The target is an Arm DNA-binding domain-containing protein from Gammaproteobacteria, possibly a single domain of it.

Target sequence: MAITDAWLRATQGKPYKGKPEVTHRDGLGVRVSPKGKITWIYRVIYLSKPIKMKLGEYPAMKMRDALRERDKKAELVMLGVDPRVGVNLS

Starting antibody Fv, numbered sequentially along each chain: VH: EVQLVESGGGLVQPGGSLRLSCAASGFNLLGGNIHWVRQAPGKGLEWVASIYLYNGDTYYADSVKGRFTISADTSKNTAYLQMNSLRAEDTAVYYCARSLTTIGFSYWGQGTLVTVSS VL: DIQMTQSPSSLSASVGDRVTITCRASQSIYDELAWYQQKPGKAPKLLIYSATSLKSGVPSRFSGSRSGTDFTLTISSLQPEDFATYYCQQDSYDSYTFGQGTKVEIK

Predicted structure:
């Protein structure tokens, strides 16, 4: 299942009754609140354990930006650095 | 240092099989994607296969579908290419490469030669 | 199936020349295109991704551009180390078609 820009625009800020999390690709997805607040979520395995983190919120963070943030976090994971603290500590 | 090292190339007869390995060091394969690209002697680059490690999805070039299988063992930090029903036109240097979602093939191994000849 | 048609197949140039290599996709691939440099006996090296983004550490004399399905790699002032073969590549999530390559040779 892939998330589209059209779906994001139609969903943001409106009452929402669909799945609370929707997957896009490469571990990137969104969490959608009942009021249509859309949060970008990245899921990845770190040190053999599944972890999950917020990357930002739509529409301030668009699809392209979310994919770039995913890549930054993924690079940290690949280097053995906890992506939840390694970037945010600077 | 970040490295990808291919191994397992060699001489094999048509119809034979060979398994290539791509060992990563200095980084974990998880979070990224692994690709095999081959280059026949004196020819250009040809994408062969990809594996997306976040979910295990695989993709293949039409020229190898049904004959080649890409896989990974994340506990060994190694990706593989199982090549079956080999043909003379599969003769090439086989490279493995790593990408992220928005960045192309940014890391490459040195390549391993596969020769398919009777 | 997307085909990447690269031109020219080869060119001769002198140090200091402006070199332009083009690549045409058989259908829209948006900005999902990469450029690579390869020297004999070596693995390819990524130069440009997303059509116009310069890979970290690549000299600024390299640039990429896009017009529809036509993509261009430009070397603004050719250096001795730039004599190599260049490849474009569709860099999509599920498909990675390369162009046939352009050999840049010393004149």
């Amino acid at each position: 299942m892939a998330i589209t820009d059209a779906w994001l625009r139609a969903t943001q800020g409106k009452p929402y009754k669909g799945k609370p999390e929707v997957t896009h690709r490469d571990g990137l997805g969104v969490r959608v609140s009942p009021k249509g607040k859309i949060t970008w979520i990245y899921r990845v395995i770190y040190l053999s354990k599944p972890i999950k983190m917020k990357l930002g919120e739509y529409p301030a963070m668009k699809m392209r930006d979310a994919l770039r943030e995913r890549d930054k976090k993924a690079e940290l994971v690949m280097l053995g650095v906890d992506p939840r603290v390694g970037v945010n500590l600077s | 240092e970040v490295q990808l090292v291919e191994s397992g190339g060699g001489l094999v007869q048509p119809g034979g099989s060979l398994r290539l390995s791509c060992a990563a060091s200095g980084f974990n394969l998880l979070g990224g994607n692994i690709h095999w690209v081959r280059q026949a002697p004196g020819k250009g680059l040809e994408w062969v296969a990809s594996i997306y490690l976040y979910n295990g999805d695989t993709y293949y070039a039409d020229s190898v579908k049904g004959r080649f299988t890409i896989s990974a063992d994340t506990s060994k930090n190694t990706a593989y290419l199982q090549m079956n029903s080999l043909r003379a036109e599969d003769t090439a240097v086989y490279y493995c490469a790593r990408s992220l979602t928005t960045i192309g093939f940014s890391y490459w191994g040195q390549g391993t030669l596969v020769t398919v000849s009777s | 199936d997307i085909q990447m048609t690269q031109s020219p197949s080869s060119l001769s140039a002198s140090v200091g020349d402006r070199v332009t290599i083009t690549c045409r996709a058989s259908q829209s691939i948006y900005d999902e295109l990469a450029w690579y440099q390869q020297k004999p006996g070596k693995a390819p090296k990524l130069l440009i991704y997303s059509a116009t983004s310069l890979k970290s550490g690549v000299p600024s004399r390299f640039s990429g551009s896009r017009s529809g399905t036509d993509f261009t790699l430009t070397i603004s002032s050719l250096q001795p180390e730039d004599f190599a073969t260049y490849y474009c590549q569709q860099d999509s999530y599920d498909s990675y078609t390369f162009g046939q390559g352009t050999k840049v040779e010393i004149k």

Nothing here was measured by experiment: all structures and effects on binding are computational predictions.

The first variant is heavy p.Tyr54Asp/p.Thr101Asn. Tyr54, in CDR-H2, rests against the target loop at Asp26 and Gly27. Thr101, in CDR-H3, hydrogen-bonds to target Asp26, Arg70 and Asp71 and touches Leu67. Predicted binding is worse than that of the template, meaning the best design so far, here the starting Fv. The variant cannot be placed reliably on the target. A carboxylate near target Asp26 may be repelled, and asparagine may not reproduce threonine's hydrogen bonds, but the two effects cannot be separated.

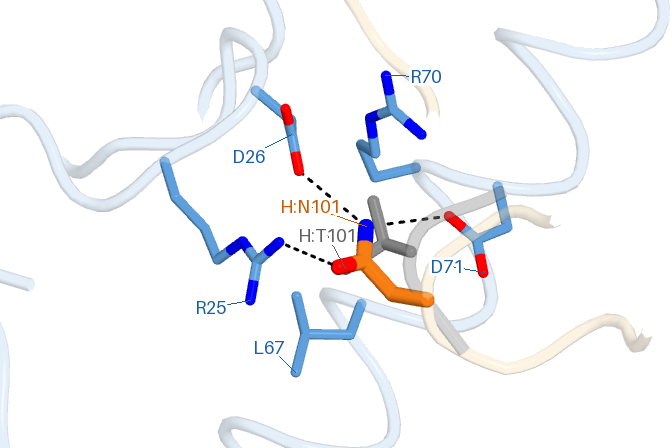
Heavy p.Thr101Asn with target Arg25, Asp26, Leu67, Arg70 and Asp71; in close-ups the old side chain is gray, the new one orange and the target's residues blue. These views use one predicted model apiece and draw its polar contacts as dashes; the discussion ignores those that don't recur across predictions.

Light p.Tyr93Ser replaces a CDR-L3 ring that lies against target Arg25. The variant looks, in the model, like a worse binder than the template. No dependable binding position emerges. An aromatic ring offers arginine a broad surface to lean on, which serine is probably too small to supply.

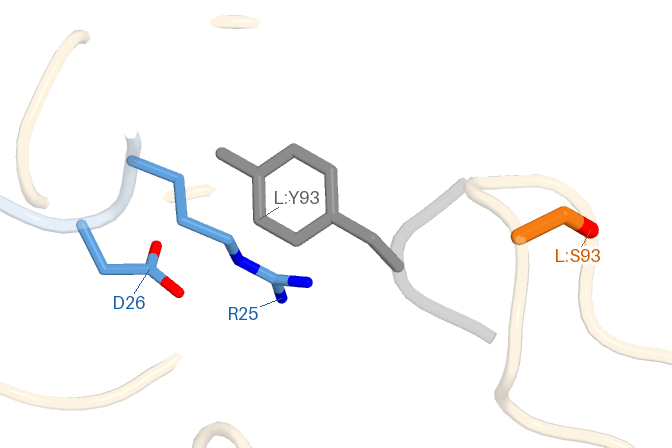
Light p.Tyr93Ser, laid onto the earlier design's pose, with target Arg25 and Asp26.

Heavy p.Arg98Ser alters the base of CDR-H3, where arginine forms a salt bridge with target Glu75 and contacts Met78. In terms of predicted binding, this makes the binder superior to the template, and the variant takes over that role. Ser98 only grazes Met78 and the salt bridge is gone, while heavy Asn33 gains a hydrogen bond to target Asp26. Removing a bulky side chain may let the loops settle differently, although the contacts alone do not explain the gain.

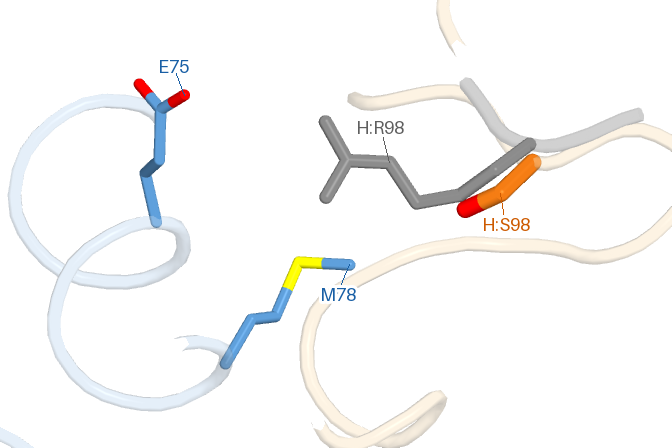
Heavy p.Arg98Ser with target Glu75 and Met78.

Heavy p.Thr102Ser removes a methyl group from a CDR-H3 residue that sits against target Leu67 and Asp71, hydrogen-bonding to Asp71 through both backbone and side chain. This is expected to weaken the complex greatly. The model finds no convincing arrangement for the pair. Serine keeps the hydroxyl, so in this template the methyl may be needed to fill space or steady the loop.

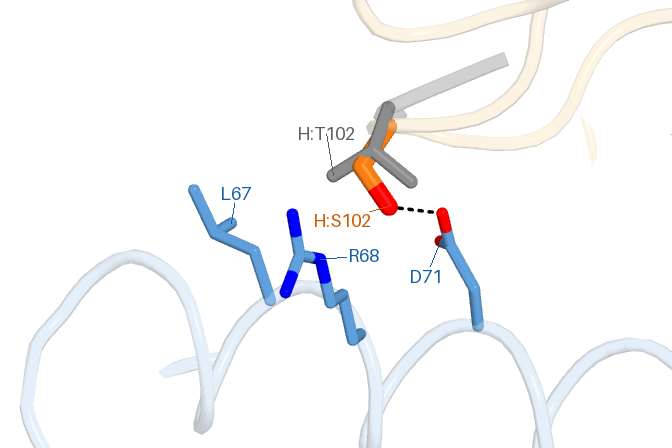
Heavy p.Thr102Ser with target Leu67, Arg68 and Asp71.

Heavy p.Tyr54Phe/light p.Tyr93Arg changes two tyrosines: Tyr54 now lies against target Arg25 and Asp26, and Tyr93 against Arg25. The pair is predicted to be unfavorable for binding. Phe54 contacts target Asp26, Gly27 and Arg43, while Arg93 forms a salt bridge with Asp26 but comes close to the like charge of Arg25. Heavy Asn33 loses its bond to Asp26, and heavy Thr101 its contact with Arg25. Repulsion at light 93 is a plausible cost, though neither replacement is tested alone.

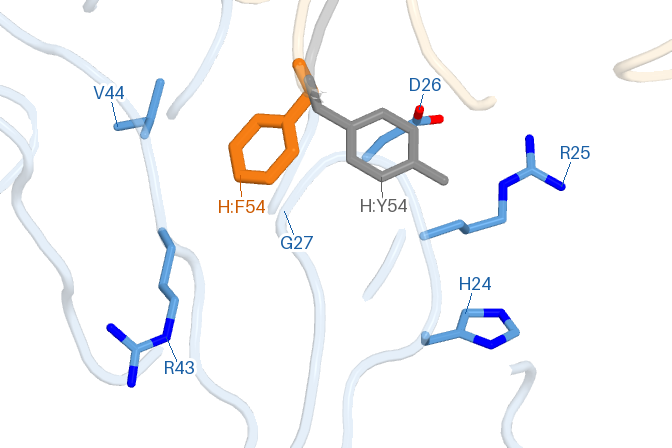
Heavy p.Tyr54Phe with target His24, Arg25, Asp26, Gly27, Arg43 and Val44.

Heavy p.Leu100Asp/light p.Tyr93Val replaces a CDR-H3 leucine that contacts target Asp71, along with the ring beside target Arg25. Computed binding is far worse than that of the template. Where the variant would sit is uncertain. Aspartate would bring negative charge to a helix already carrying Asp71 and Glu75, and valine lacks tyrosine's reach, so either could be responsible.

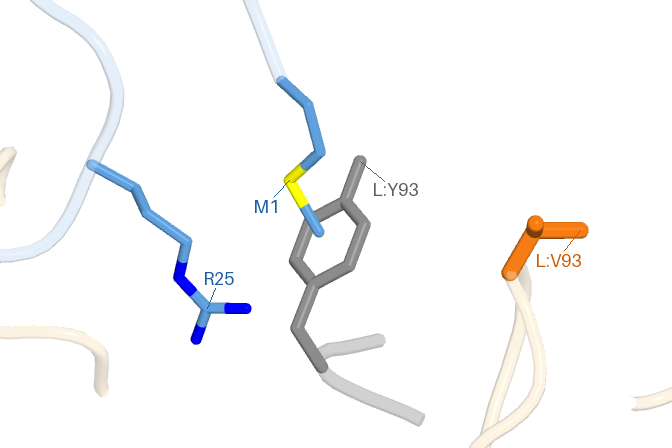
Light p.Tyr93Val, laid onto the earlier design's pose, with target Met1 and Arg25.

Heavy p.Tyr52Arg/p.Tyr54Phe changes two CDR-H2 residues facing target Arg25 and Asp26, which Tyr52 only brushes and Tyr54 contacts more fully. This variant is modelled as a better binder than the template, and both replacements are carried forward. Arg52 forms a salt bridge with Asp26, Phe54 covers Asp26 and Gly27, and heavy Thr101 loses contact with Arg25. Turning a marginal contact into a charge pair is an attractive explanation, but Phe54 may share the credit.

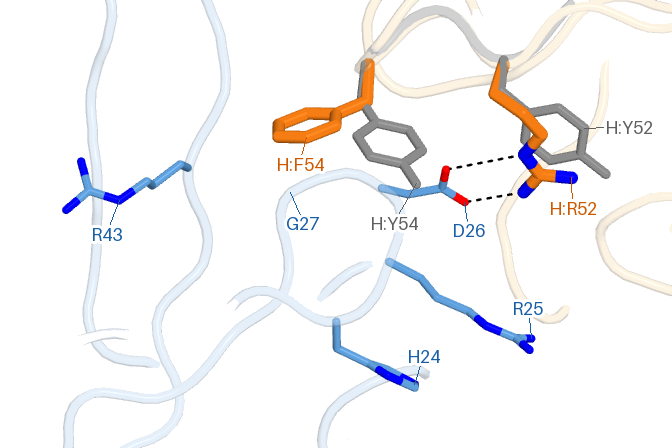
Heavy p.Tyr52Arg/p.Tyr54Phe with target His24, Arg25, Asp26, Gly27 and Arg43.

Heavy p.Thr102Ser is now tried on this template, where threonine still contacts target Leu67 and Asp71 and hydrogen-bonds to the latter. In terms of expected binding, it leaves the binder inferior to the template. Ser102 keeps the hydrogen bonds and the Leu67 contact but fits less closely against Asp71, while heavy Thr101 regains contact with target Arg25. With the polar bonds intact, looser packing is the likely cost here.

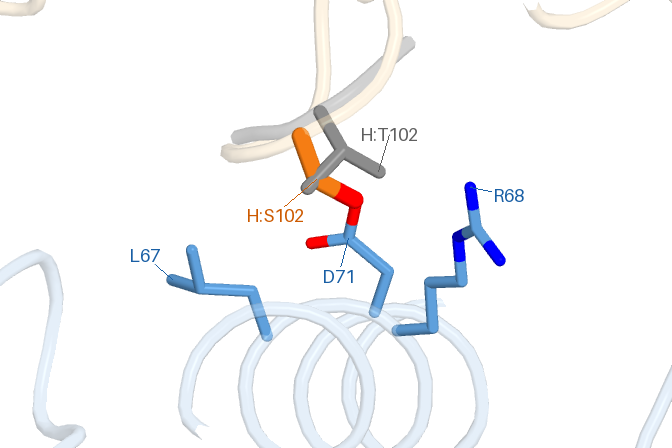
Heavy p.Thr102Ser with target Leu67, Arg68 and Asp71.

Heavy p.Thr102Ser/light p.Glu32Leu combines that replacement beside target Leu67 and Asp71 with one in CDR-L1, where Glu32 has no steady contact with the target. The combination is expected to weaken the complex greatly. Ser102 still hydrogen-bonds to Asp71 but no longer nestles against it or Leu67, and Leu32 finds no lasting partner. Packing seems to be lost with nothing gained in return.

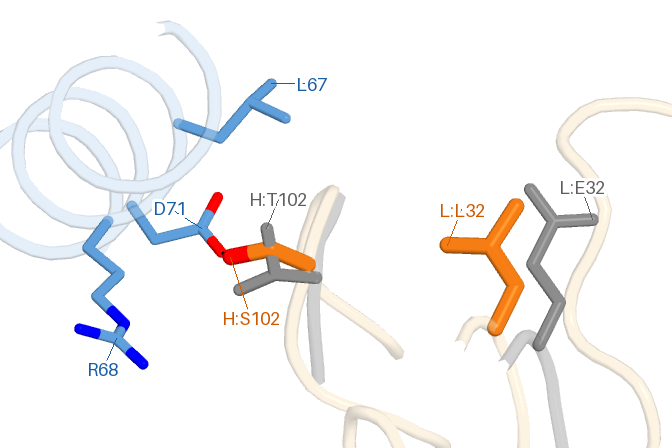
Heavy p.Thr102Ser/light p.Glu32Leu with target Leu67, Arg68 and Asp71.

Heavy p.Leu30Phe/p.Ser98Arg/p.Thr102Ser alters the CDR-H1 leucine on target Ile45, the serine grazing target Met78, and the threonine at target Leu67 and Asp71. The set is predicted to be highly unfavorable for binding. No trustworthy model of the complex results. It undoes the helpful change at 98 and includes a serine that is costly on this template, so little can be concluded about Phe30.

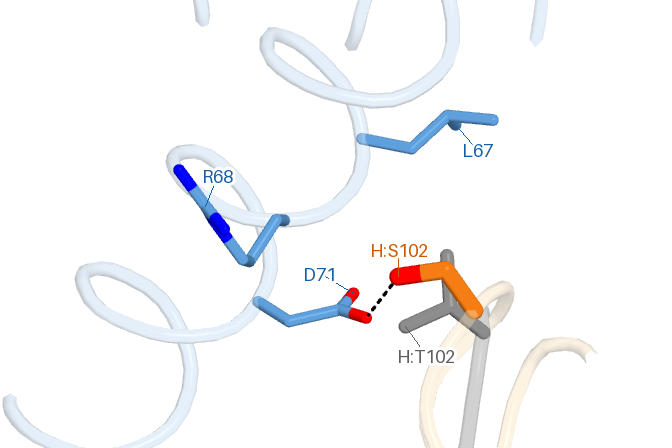
Heavy p.Thr102Ser with target Leu67, Arg68 and Asp71.

Heavy p.Leu53Phe/p.Thr102Ser/light p.Glu32Leu again changes the threonine at target Leu67 and Asp71, together with two residues that do not consistently reach the target, heavy Leu53 in CDR-H2 and light Glu32. Predicted binding is far worse than that of the template. The binder's position is left unresolved. Ser102 and Leu32 already fare poorly together, and Phe53 evidently does not rescue them.

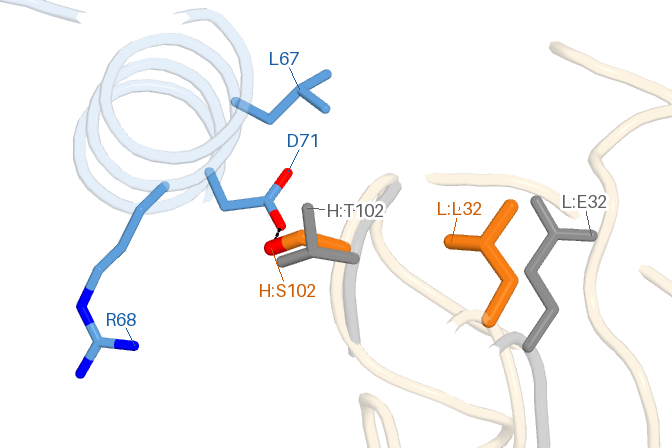
Heavy p.Thr102Ser/light p.Glu32Leu with target Leu67, Arg68 and Asp71.

Heavy p.Thr102Ser/p.Phe105Arg/light p.Glu32Leu takes the same pair, at the threonine bonded to target Asp71 and the unengaged glutamate, and adds a change at CDR-H3 Phe105, which also lacks steady target contact. The variant looks, by prediction, like a better binder than the template, and all three replacements are kept. Arg105 lies along target Glu75 and forms a salt bridge with it. Ser102 contacts Leu67 and Asp71, holding only its backbone hydrogen bond, and Leu32 brushes target Arg25 and Leu67.

The surrounding interface shifts too. Heavy Leu100 gains target Met78 and heavy Ile103 gains Arg68, while heavy Arg52 moves near the like charge of Arg25. Heavy Gly31 loses its bond to target Arg70, and heavy Thr101 lets go of Asp26. Because the other two replacements fare far worse without it on the same template, Arg105 makes the difference, probably by giving Glu75 a charged partner again.

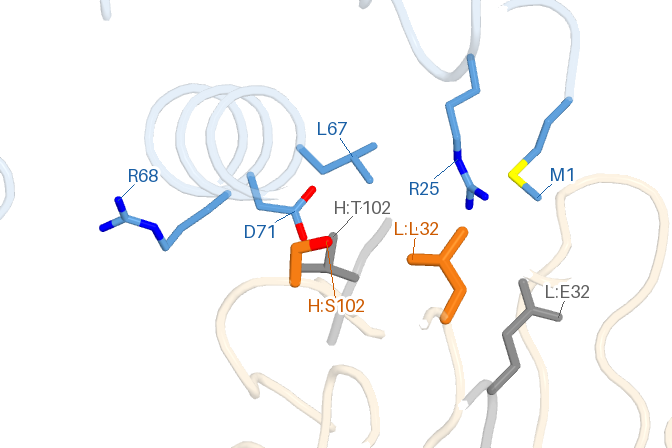
Heavy p.Thr102Ser/light p.Glu32Leu with target Met1, Arg25, Leu67, Arg68 and Asp71.

Heavy p.Ser102Thr restores the methyl group where serine contacts target Leu67 and bonds to Asp71 through its backbone. In terms of modelled binding, the variant is on par with the template, which keeps Ser102. Threonine adds hydrogen bonds to Asp71 and the Leu67 backbone, and touches target Arg68. However, heavy Ile103 loses Arg68, and light Tyr30 loses target Met63 and its bond to the Arg64 backbone. Gains and losses appear to cancel, so the methyl's value seems to depend on its surroundings.

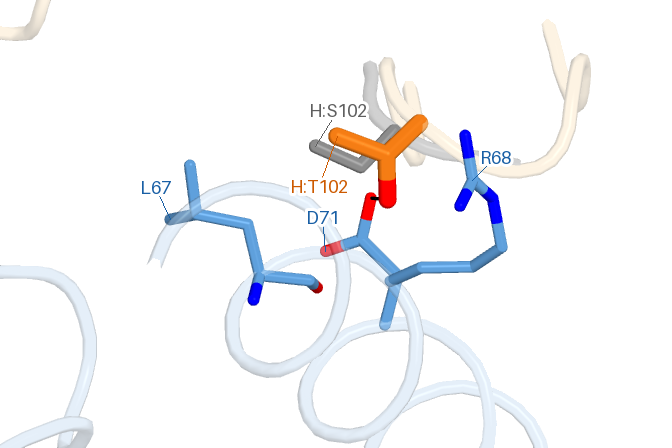
Heavy p.Ser102Thr with target Leu67, Arg68 and Asp71.

Light p.Ser92Val changes a CDR-L3 residue that only skims target Arg25. It is expected to weaken the complex. The Val92 backbone hydrogen-bonds to Arg25, light Ser50 gains a bond to target Arg64, and light Tyr30 loses its bond to that residue's backbone. Heavy Ser102 trades its packing against target Leu67 and Asp71 for an Arg68 contact and a further bond to Asp71. The branched side chain may nudge the binder out of its fit, though these mixed changes give no clear cause.

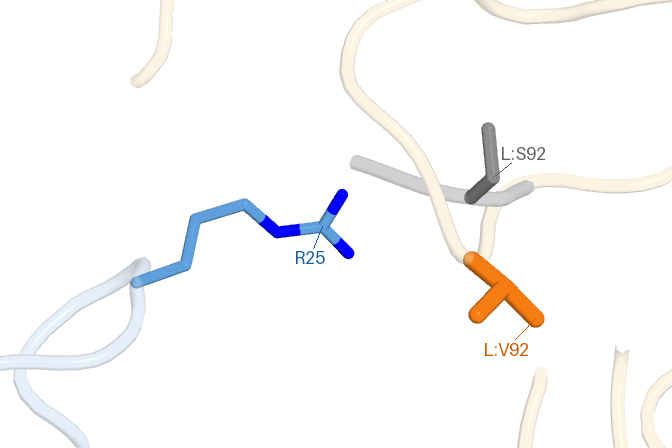
Light p.Ser92Val with target Arg25, the old binder laid onto the new pose.

Heavy p.Gly32Asp/light p.Thr52Gln/p.Tyr93Phe alters a CDR-H1 glycine at the edge of target Met78, a CDR-L2 threonine hydrogen-bonded to target Arg64, and the tyrosine against target Arg25 and Asp26. The combination is computed to be strongly unfavorable for binding. Asp32 meets Met78, Gln52 has no stable contact, and Phe93 keeps only Arg25. Light Tyr30 also loses Arg64 and heavy Ile103 loses target Arg68, although heavy Leu100 gains target Ala74. A looser grip on Arg64, a charge beside nonpolar Met78 and the missing tyrosine hydroxyl could each contribute.

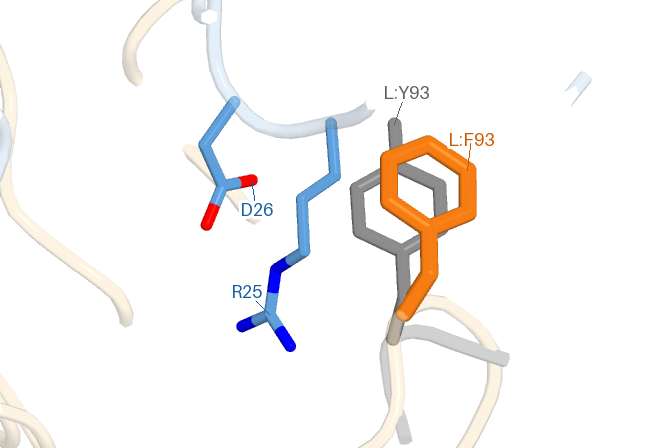
Light p.Tyr93Phe with target Arg25 and Asp26.

Heavy p.Ser102Arg/light p.Leu32Thr replaces the serine at target Leu67 and Asp71 and the leucine that lightly touches target Arg25 and Leu67. Predicted binding is worse than that of the template. Arg102 keeps the backbone bond to Asp71 and spreads across Leu67, Arg68 and Asp71, but approaches the positive target Arg64. Thr32 has no steady contact. Heavy Ile103 loses Arg68 and light Tyr30 loses target Met63, while heavy Leu100 gains target Ala74 and heavy Arg52 moves away from Arg25. Crowding and repulsion at 102 are plausible, but Thr32 may also play a part.

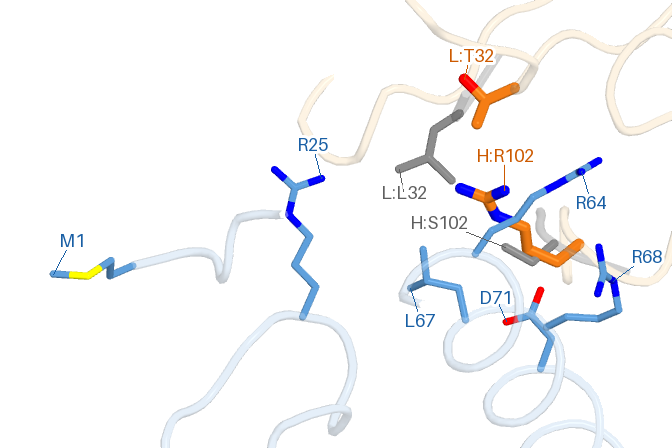
Heavy p.Ser102Arg/light p.Leu32Thr with target Met1, Arg25, Arg64, Leu67, Arg68 and Asp71.

The best design overall is therefore heavy p.Tyr52Arg/p.Tyr54Phe/p.Arg98Ser/p.Thr102Ser/p.Phe105Arg/light p.Glu32Leu. Its interface is modelled with confidence, and it is predicted to bind far better than the starting Fv.

Final sequence: VH: EVQLVESGGGLVQPGGSLRLSCAASGFNLLGGNIHWVRQAPGKGLEWVASIRLFNGDTYYADSVKGRFTISADTSKNTAYLQMNSLRAEDTAVYYCASSLTSIGRSYWGQGTLVTVSS VL: DIQMTQSPSSLSASVGDRVTITCRASQSIYDLLAWYQQKPGKAPKLLIYSATSLKSGVPSRFSGSRSGTDFTLTISSLQPEDFATYYCQQDSYDSYTFGQGTKVEIK

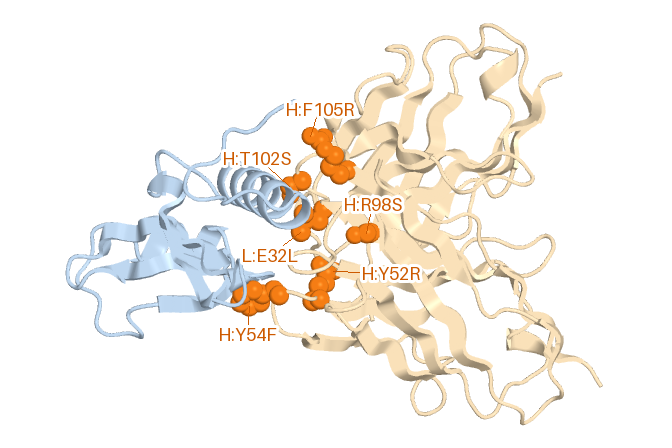
The whole final complex, with the target pale blue, the binder pale orange and the side chains that differ from the start as orange spheres.

The predictions favor a binder that lays CDR-H3 along the target helix running from Leu67 to Met78. Heavy 101 and 102 hold target Asp71 through backbone hydrogen bonds, flanked by nonpolar heavy Leu100 and Ile103. Position 102 suits a small hydroxyl side chain: threonine is the safer choice, and serine matches it only in the design carrying Arg105. Target Glu75 is best served by arginine at heavy 105, with a small residue at heavy 98. Heavy Phe27 and Asn28 cover target Met78, and heavy Leu30 covers Ile45.

At target Asp26 and Gly27, the favored pairing is arginine at heavy 52 with an aromatic ring at heavy 54. Target Arg25 is met by light Asp91 and Tyr93, and every variant replacing that tyrosine is predicted to bind less well. Target Arg64 is held by acidic light Asp31, together with hydrogen bonds from light Tyr30, Ser50, Thr52 and Ser53.

The predictions discourage serine at light 93 and valine at light 92. More tentatively, since these replacements come only in combinations, they argue against aspartate at heavy 32, 54 or 100, glutamine at light 52, and arginine at light 93 or heavy 102, where it approaches the target's own arginines.